# Side-chain replacements in a minibinder against ClpS

The starting design was a 78-residue helical minibinder that rested its third and fourth helices against the ATP-dependent Clp protease adapter protein ClpS from Thiomonas arsenitoxydans. All structures were computed, and every effect on binding is a prediction drawn from them, not a measurement.

Target sequence: MKTFGASIAEAEVLRPTMKTLVMHNAEDVSFQQVWAVLGRAFHFPIQITRQIALQAHREGTADVFTASREVIEAKRSVCDRAAETEGCPQLMFSMRDA

Starting design: MRELIERARKKLKELKKSGPKNYKEIILNFIEEQLEGMSIKEKVAYLDKMVDIALELGDKNVASSINDMYQEAKAELQ

Co-folded model of the target and the binder:
Amino acid sequence: MKTFGASIAEAEVLRPTMKTLVMHNAEDVSFQQVWAVLGRAFHFPIQITRQIALQAHREGTADVFTASREVIEAKRSVCDRAAETEGCPQLMFSMRDA
Amino acid sequence: MRELIERARKKLKELKKSGPKNYKEIILNFIEEQLEGMSIKEKVAYLDKMVDIALELGDKNVASSINDMYQEAKAELQ
């Protein structure tokens, strides 16, 4: 039998939490590295990746993708590992509420 | 358009290699001169490629300025 807290949990399931993956500017990271890192997690056209990179350069951060928490957690993990593989571990990713 | 893009690529590589302190101004002025006489559709296509070239050369500041010109041209096209 479910308690009062279980009813709250059921309401949260009916309205999935949406998150936005955020890329942070990194001065010593090339566009080629950003392209390679994002390419591990996404299949953006080059013009979209270009806009993300330039926005991060200008604004300090750029919104990359919005989806459920589970999807964004997975994409962030892929990007973090890809950044290490591509020699740019300073390329940081975070999550924010959509 | 292909030949124009390749001449621009060579020019930007030369300027970045020689490194004059005002090379960003020189690059942007070169681009403005190339745009004279182009239709809006041609400007959009040219500037799109020039943003890519600046990024390939590792110059985010130049790429950002060219991208502003590109976005302006796109807005005029619509």

From binder helix 3, D48 and D52 formed salt bridges with target R50, while V51 and L55 lay against it. From helix 4, K60 and N61 met target H57, and N67 touched target L54. Below, replaced residues are the binder's, and the partners they contact are the target's.

## K60W

In helix 4, K60 lay against H57 and hydrogen-bonded to the backbone of A26 and V29. Due to K60W, the predicted interaction was greatly reinforced, and this candidate became the current lead. W60 kept the V29 bond and packed against S30, F31, A53, L54 and H57. The broad indole ring probably covered this largely nonpolar patch better than a slender, charged lysine.

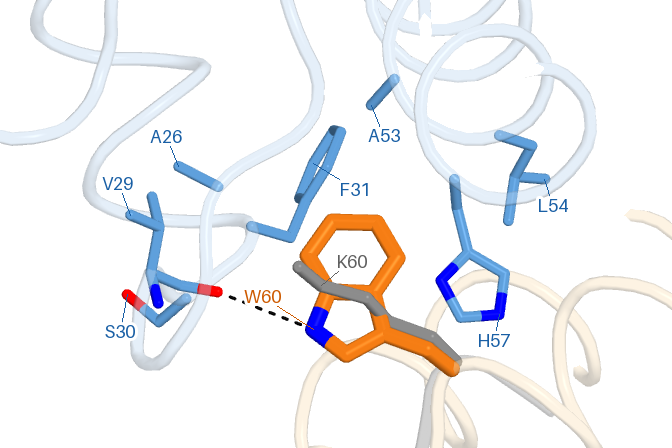
K60W near target V29, F31, A53, L54 and H57, with the old side chain gray, the new one orange and target residues blue. Here and below, any dashes link polar atoms that lie close in one sampled model; only those that persist from model to model count as bonds in the text.

## D48P and S64Y

D48 in helix 3 bound R50 through a salt bridge and a backbone hydrogen bond, and S64 in helix 4 hydrogen-bonded to R58. With both replacements, predicted engagement was severely impaired. No reliable pose emerged. Proline removes the charge and can distort a helix, while tyrosine may have crowded the interface.

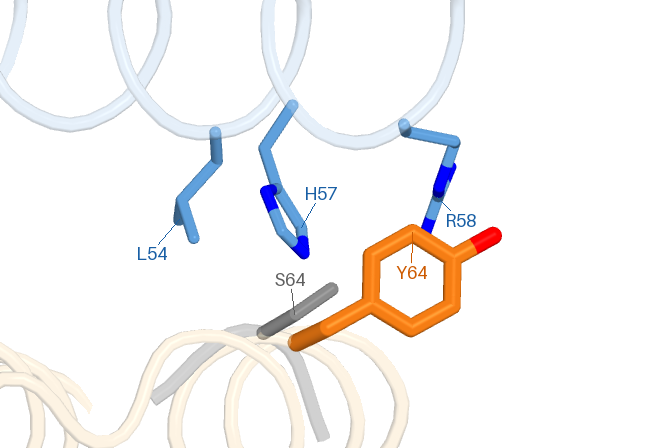
S64Y beside target L54, H57 and R58.

## W60L and N61Y

W60 covered the patch around F31 and A53, and its neighbor N61 hydrogen-bonded to H57. The modeling suggested that W60L with N61Y, versus the current lead, greatly loosened binding. The binder could not be placed with confidence. Leucine's smaller surface or tyrosine's bulk could have been responsible.

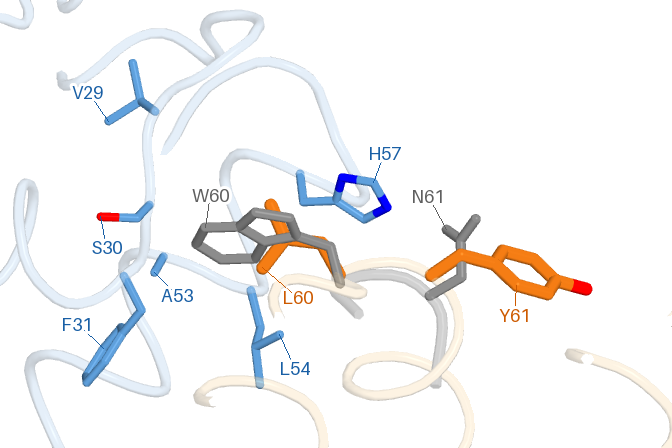
W60L and N61Y near target F31, A53, L54 and H57.

## A63F

A63 in helix 4 only grazed L54. The predicted grip of the A63F variant loosened sharply, and its position on the target was uncertain. Because this replacement stood alone, the site probably lacked room for a phenyl ring.

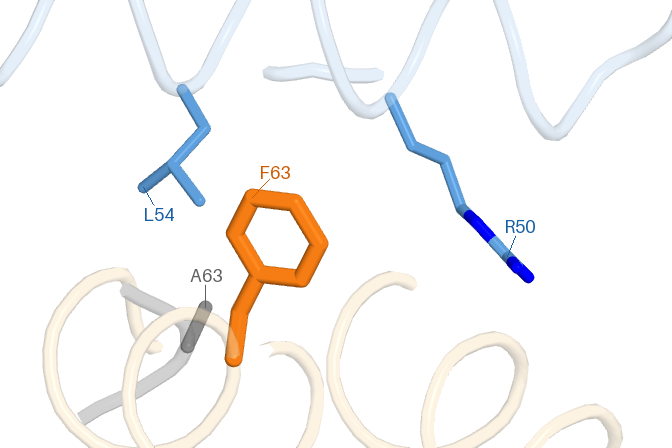
A63F beside target R50 and L54.

## D52E, L55M, S64L and N67M

D52 paired with R50, L55 lay against F31 and R50, S64 bonded to R58, and N67 touched L54. Due to these replacements, the predicted interaction was badly undermined. No dependable pose was available to explain the loss, although leucine could not have kept serine's side-chain hydrogen bond.

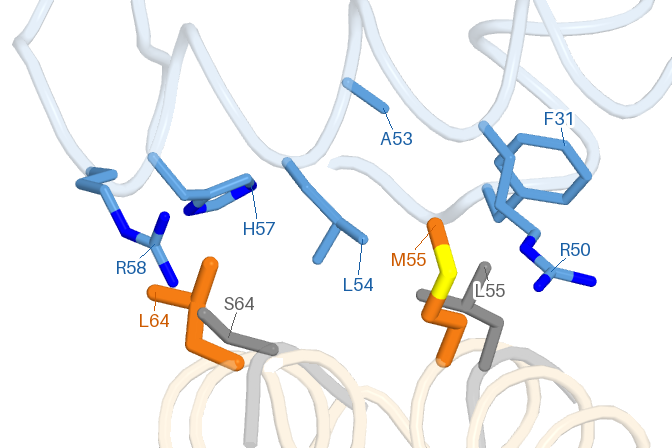
L55M and S64L near target F31, R50, L54 and R58.

## E56F and S64D

E56 in helix 3 made only marginal contact with Q32, while S64 hydrogen-bonded to R58. When the binder took on E56F and S64D, predicted engagement was enhanced, and the pair entered the current lead.

F56 packed against F31, Q32 and I46 and made a backbone hydrogen bond with Q32. D64 formed a salt bridge with R58, and L55 gained contact with L54. Both a ring on nonpolar surface and an acid beside arginine plausibly helped.

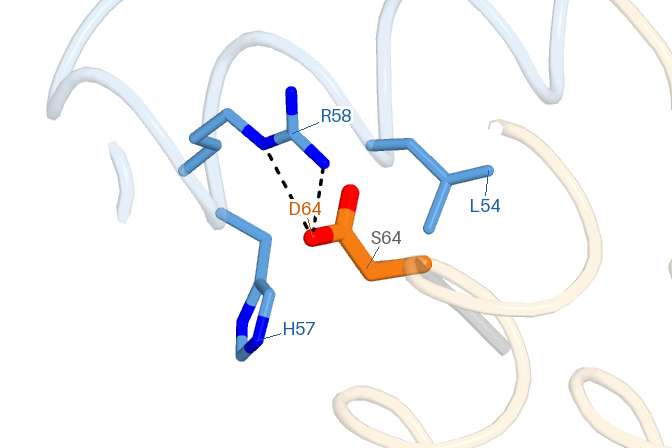
S64D beside target L54, H57 and R58.

## F56V

F56 lay across F31, Q32 and I46. The modeled complex suggested that F56V loosened binding relative to the current lead. Valine retained the backbone bond with Q32 but lost the packing, which implied that a nonpolar side chain here also needed reach.

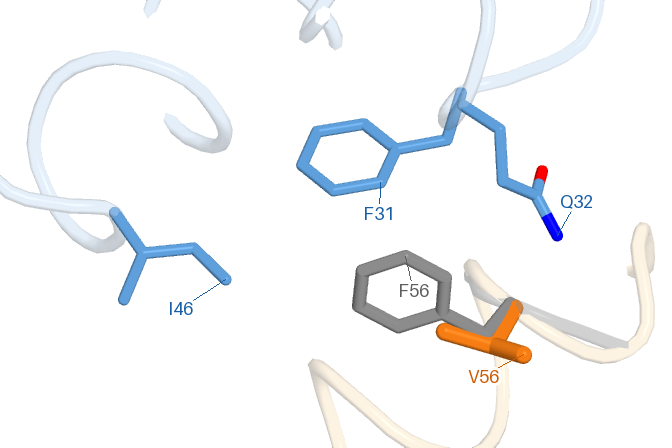
F56V near target F31, Q32 and I46.

## D52N, L55D, N67I and D68Q

D52 and, in helix 4, D68 formed salt bridges with R50 and R58, respectively. L55 rested on F31, R50 and L54, and N67 on L54. The predicted grip of this variant loosened greatly, with no trustworthy pose. Burying aspartate in leucine's nonpolar surroundings was a plausible cost, as was removing the charge at position 68.

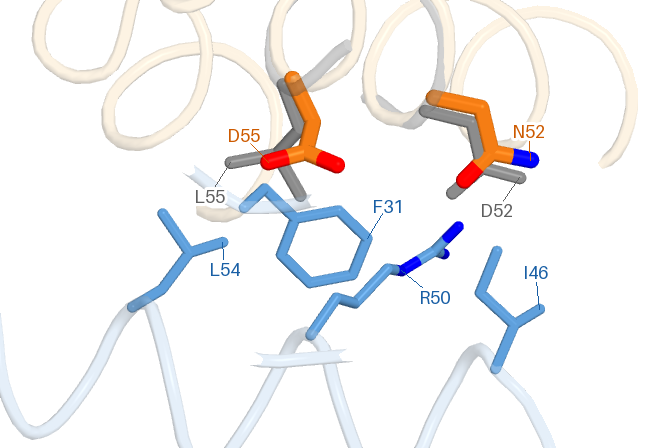
L55D and D52N overlaid on the earlier design's pose, near target F31, I46, R50 and L54.

## D52N

This candidate changed only D52, a salt-bridge partner of R50. With D52N, the predicted interaction was essentially undisturbed, and the current lead was retained. Asparagine hydrogen-bonded to R50 instead. The charge here appeared dispensable, perhaps because D48 still paired with that arginine.

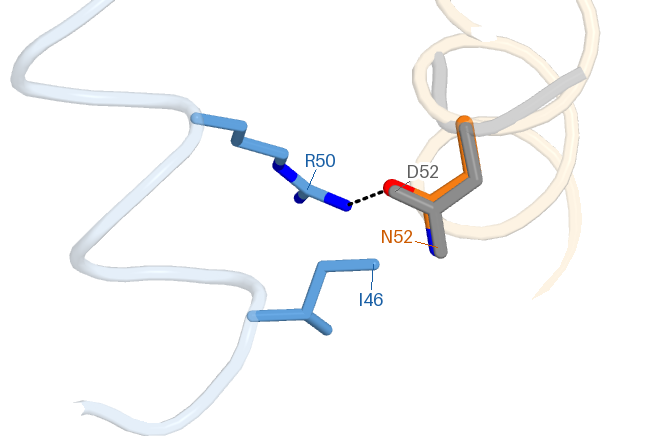
D52N beside target I46 and R50.

## W60Y, D64N, D68M and Q71M

W60 covered the F31 patch, D64 and D68 paired with R58, and Q71 in helix 4 brushed Q51. With these replacements, predicted engagement was strongly impaired.

Y60 reached only A53 and H57. N64 touched L54 and hydrogen-bonded to H57 and R58, but neither methionine held a steady contact, and N61 lost its bond to H57. Reduced ring coverage and the missing salt bridges probably outweighed the new bonds.

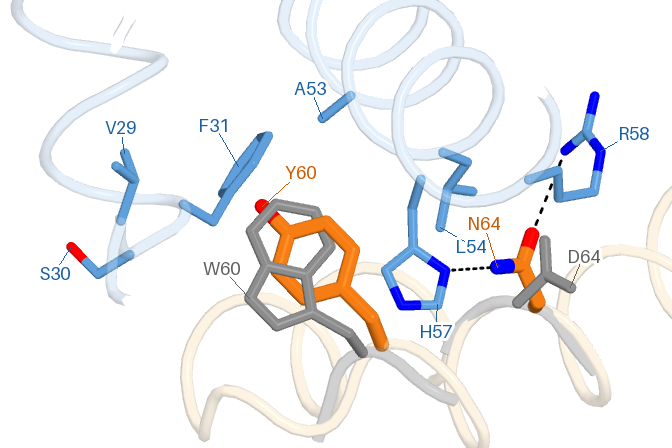
W60Y and D64N near target F31, A53, H57 and R58.

## F56E, N61S, D64E and Y70Q

F56 packed around F31 and I46, N61 bonded to H57, D64 paired with R58, and Y70 in helix 4 skimmed R50. The modeled complex suggested that this set greatly loosened binding.

E64 kept the salt bridge, Q70 still skimmed R50, and N67 gained a hydrogen bond to Q51. However, E56 only grazed Q32, S61 made no lasting contact, and L55 left L54. Lost nonpolar packing was a likely contributor.

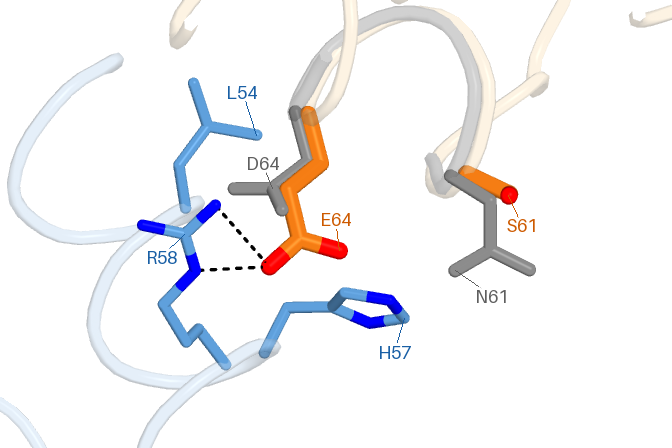
D64E and N61S beside target L54, H57 and R58.

## V51Q, N67F, D68K and Y70F

V51 lay against R50, N67 against L54, D68 paired with R58, and Y70 lightly touched R50. The predicted grip of this variant loosened markedly. Q51 of the binder added a hydrogen bond to R50, and the phenylalanines kept their predecessors' contacts. K68, however, placed a positive charge near R58, making repulsion a likely cause, though it was not tested alone.

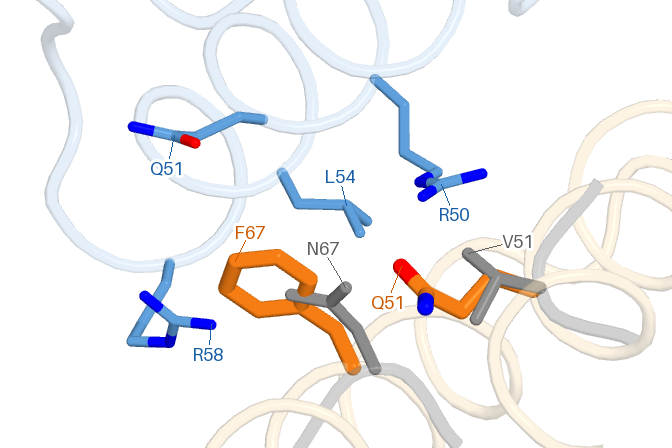
V51Q and N67F near target R50, Q51, L54 and R58.

## F56Q and A63V

F56 rested on F31, Q32 and I46, and A63 sat at the edge of L54. Due to F56Q with A63V, the predicted interaction was heavily undermined. V63 packed against L54, but Q56 scarcely met Q32, L55 lost L54, and W60 lost V29 and S30. Removing the ring and enlarging position 63 may together have unsettled the neighboring contacts.

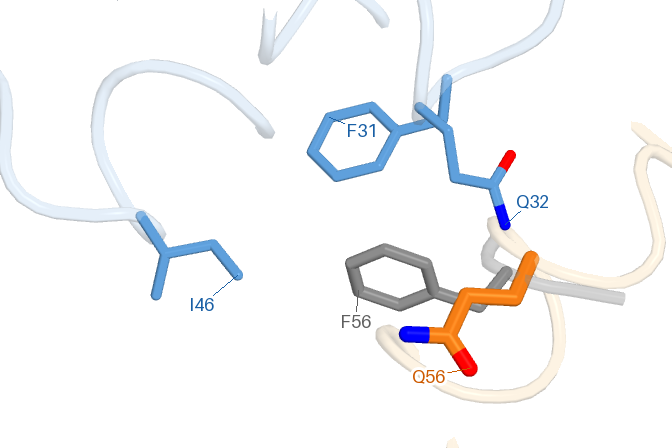
F56Q near target F31, Q32 and I46.

## F56N and A63F

The same positions, F56 on the F31 and I46 surface and A63 beside L54, received different side chains. With F56N and A63F, predicted engagement was severely impaired, and no convincing pose was found. This agreed with the earlier losses from A63F alone and from shortening residue 56.

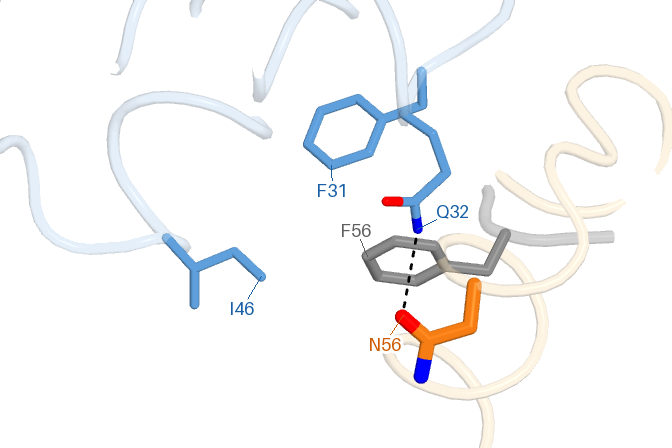
F56N near target F31, Q32 and I46.

## F56W, D64T, N67S and D68A

F56 contacted F31, Q32 and I46, D64 and D68 paired with R58, and N67 touched L54. The modeled complex suggested that these replacements greatly loosened binding.

W56 kept F31 and Q32 and exchanged I46 for W35. T64 and S67 made only glancing contacts, and A68 made no steady one. The lost pairing with R58 offered a likely explanation, leaving the merit of tryptophan at 56 unresolved.

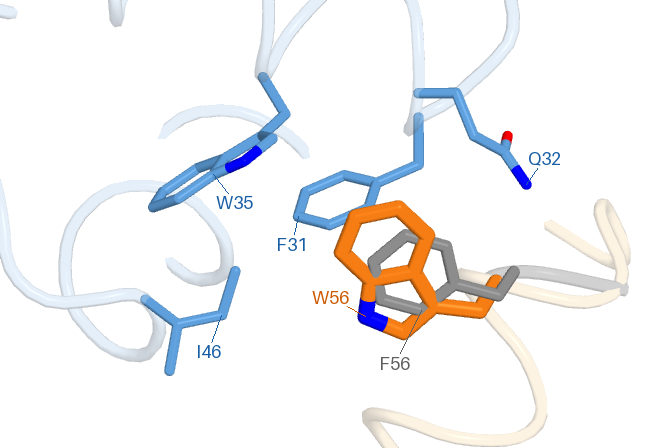
F56W near target F31, Q32, W35 and I46.

## K13E, V51A, D52N and N67Q

K13 in helix 1 had no stable target contact. V51 and D52 engaged R50, and N67 touched L54. The predicted grip of this variant tightened, and all four replacements passed into the current lead.

Q67 kept L54 and added a hydrogen bond to R50. N52 bonded to R50 and touched I46, A51 still lay against R50, and E13 remained out of contact. The bonds from W60 to V29 and from N61 to H57 disappeared. Glutamine's longer reach may have helped, but only D52N had been tried alone, with little effect.

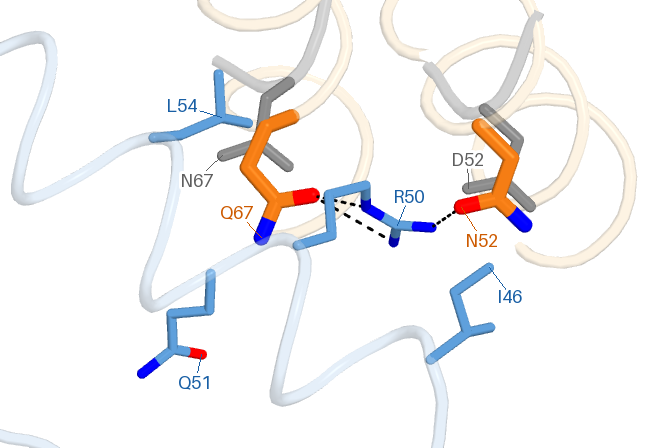
N67Q and D52N near target I46, R50, Q51 and L54.

## F56Q and Q67Y

F56 covered F31, Q32 and I46, while Q67 bonded to R50 and touched L54. Due to F56Q with Q67Y, the predicted interaction was greatly undermined.

Y67 packed against R50, Q51 and L54 and hydrogen-bonded to Q51, and N61 regained its bond to H57. Q56 kept only the backbone bond with Q32, D48 lost a hydrogen bond to Q47, and A51 left R50. The new contacts apparently could not offset these losses.

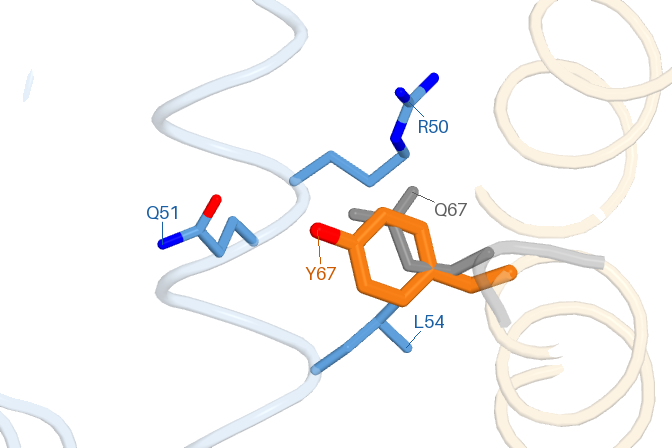
Q67Y beside target R50, Q51 and L54.

## L55E, W60F, N61Y and Q71T

L55 and W60 both packed against F31 and nearby residues, whereas N61 and Q71 only brushed H57 and Q51, respectively. With these replacements, predicted engagement was severely impaired, and the pose was unreliable. A charge at 55 and a smaller ring at 60 may both have weakened the nonpolar center of the interface.

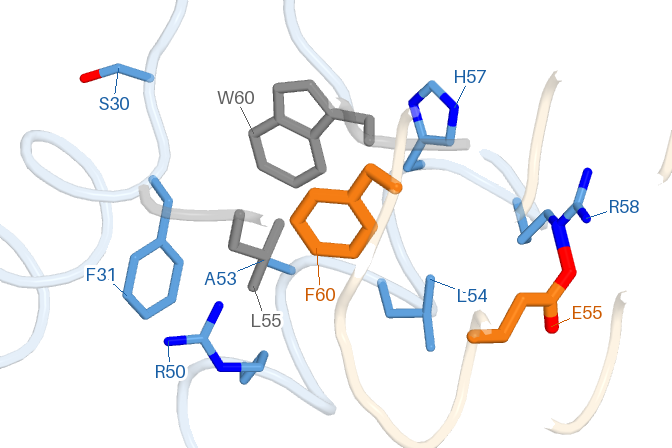
W60F and L55E near target F31, R50, A53, L54 and H57.

## N52M

N52 touched I46 and hydrogen-bonded to R50. The modeled complex suggested that N52M left binding about the same, so it was not carried forward. M52 packed against F31, I46 and R50, and F56 gained W35, while L55 lost L54. Added packing seemed to balance the lost contacts.

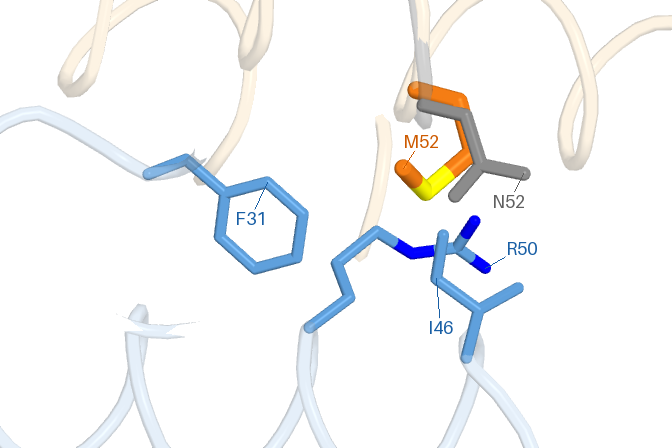
N52M near target F31, I46 and R50.

## The final design and the target's preferences

The best design carried K13E, V51A, D52N, E56F, K60W, S64D and N67Q. Its interface was modeled with confidence, and its predicted binding was far better than that of the starting design.

Final design: MRELIERARKKLEELKKSGPKNYKEIILNFIEEQLEGMSIKEKVAYLDKMANIALFLGDWNVADSIQDMYQEAKAELQ

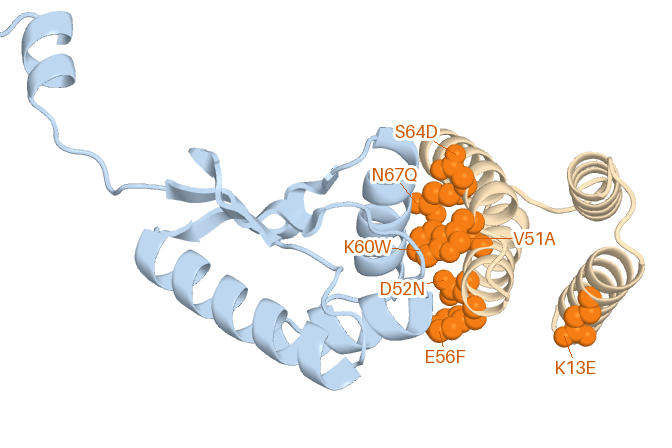
The final complex, with the target pale blue, the binder pale orange and side chains that differ from the start as orange spheres.

The predictions favored a nonpolar center around target F31, supplied by binder L55, F56 and W60. The clearest evidence, from single replacements, supported tryptophan over lysine at 60 and phenylalanine over valine at 56. Around that center, they favored acids facing the target's arginines: D48 at R50, and D64 and D68 at R58. Binder A51 and Q67 also met R50, although the evidence for these polar and flanking positions came from combined replacements. Position 52 tolerated aspartate, asparagine or methionine.

The predictions argued against a bulky ring at 63 and a short side chain at 56. Less directly, they disfavored polar residues at 56, acids at 55, smaller side chains at 60, proline at 48, and removing or reversing the negative charge facing target R58.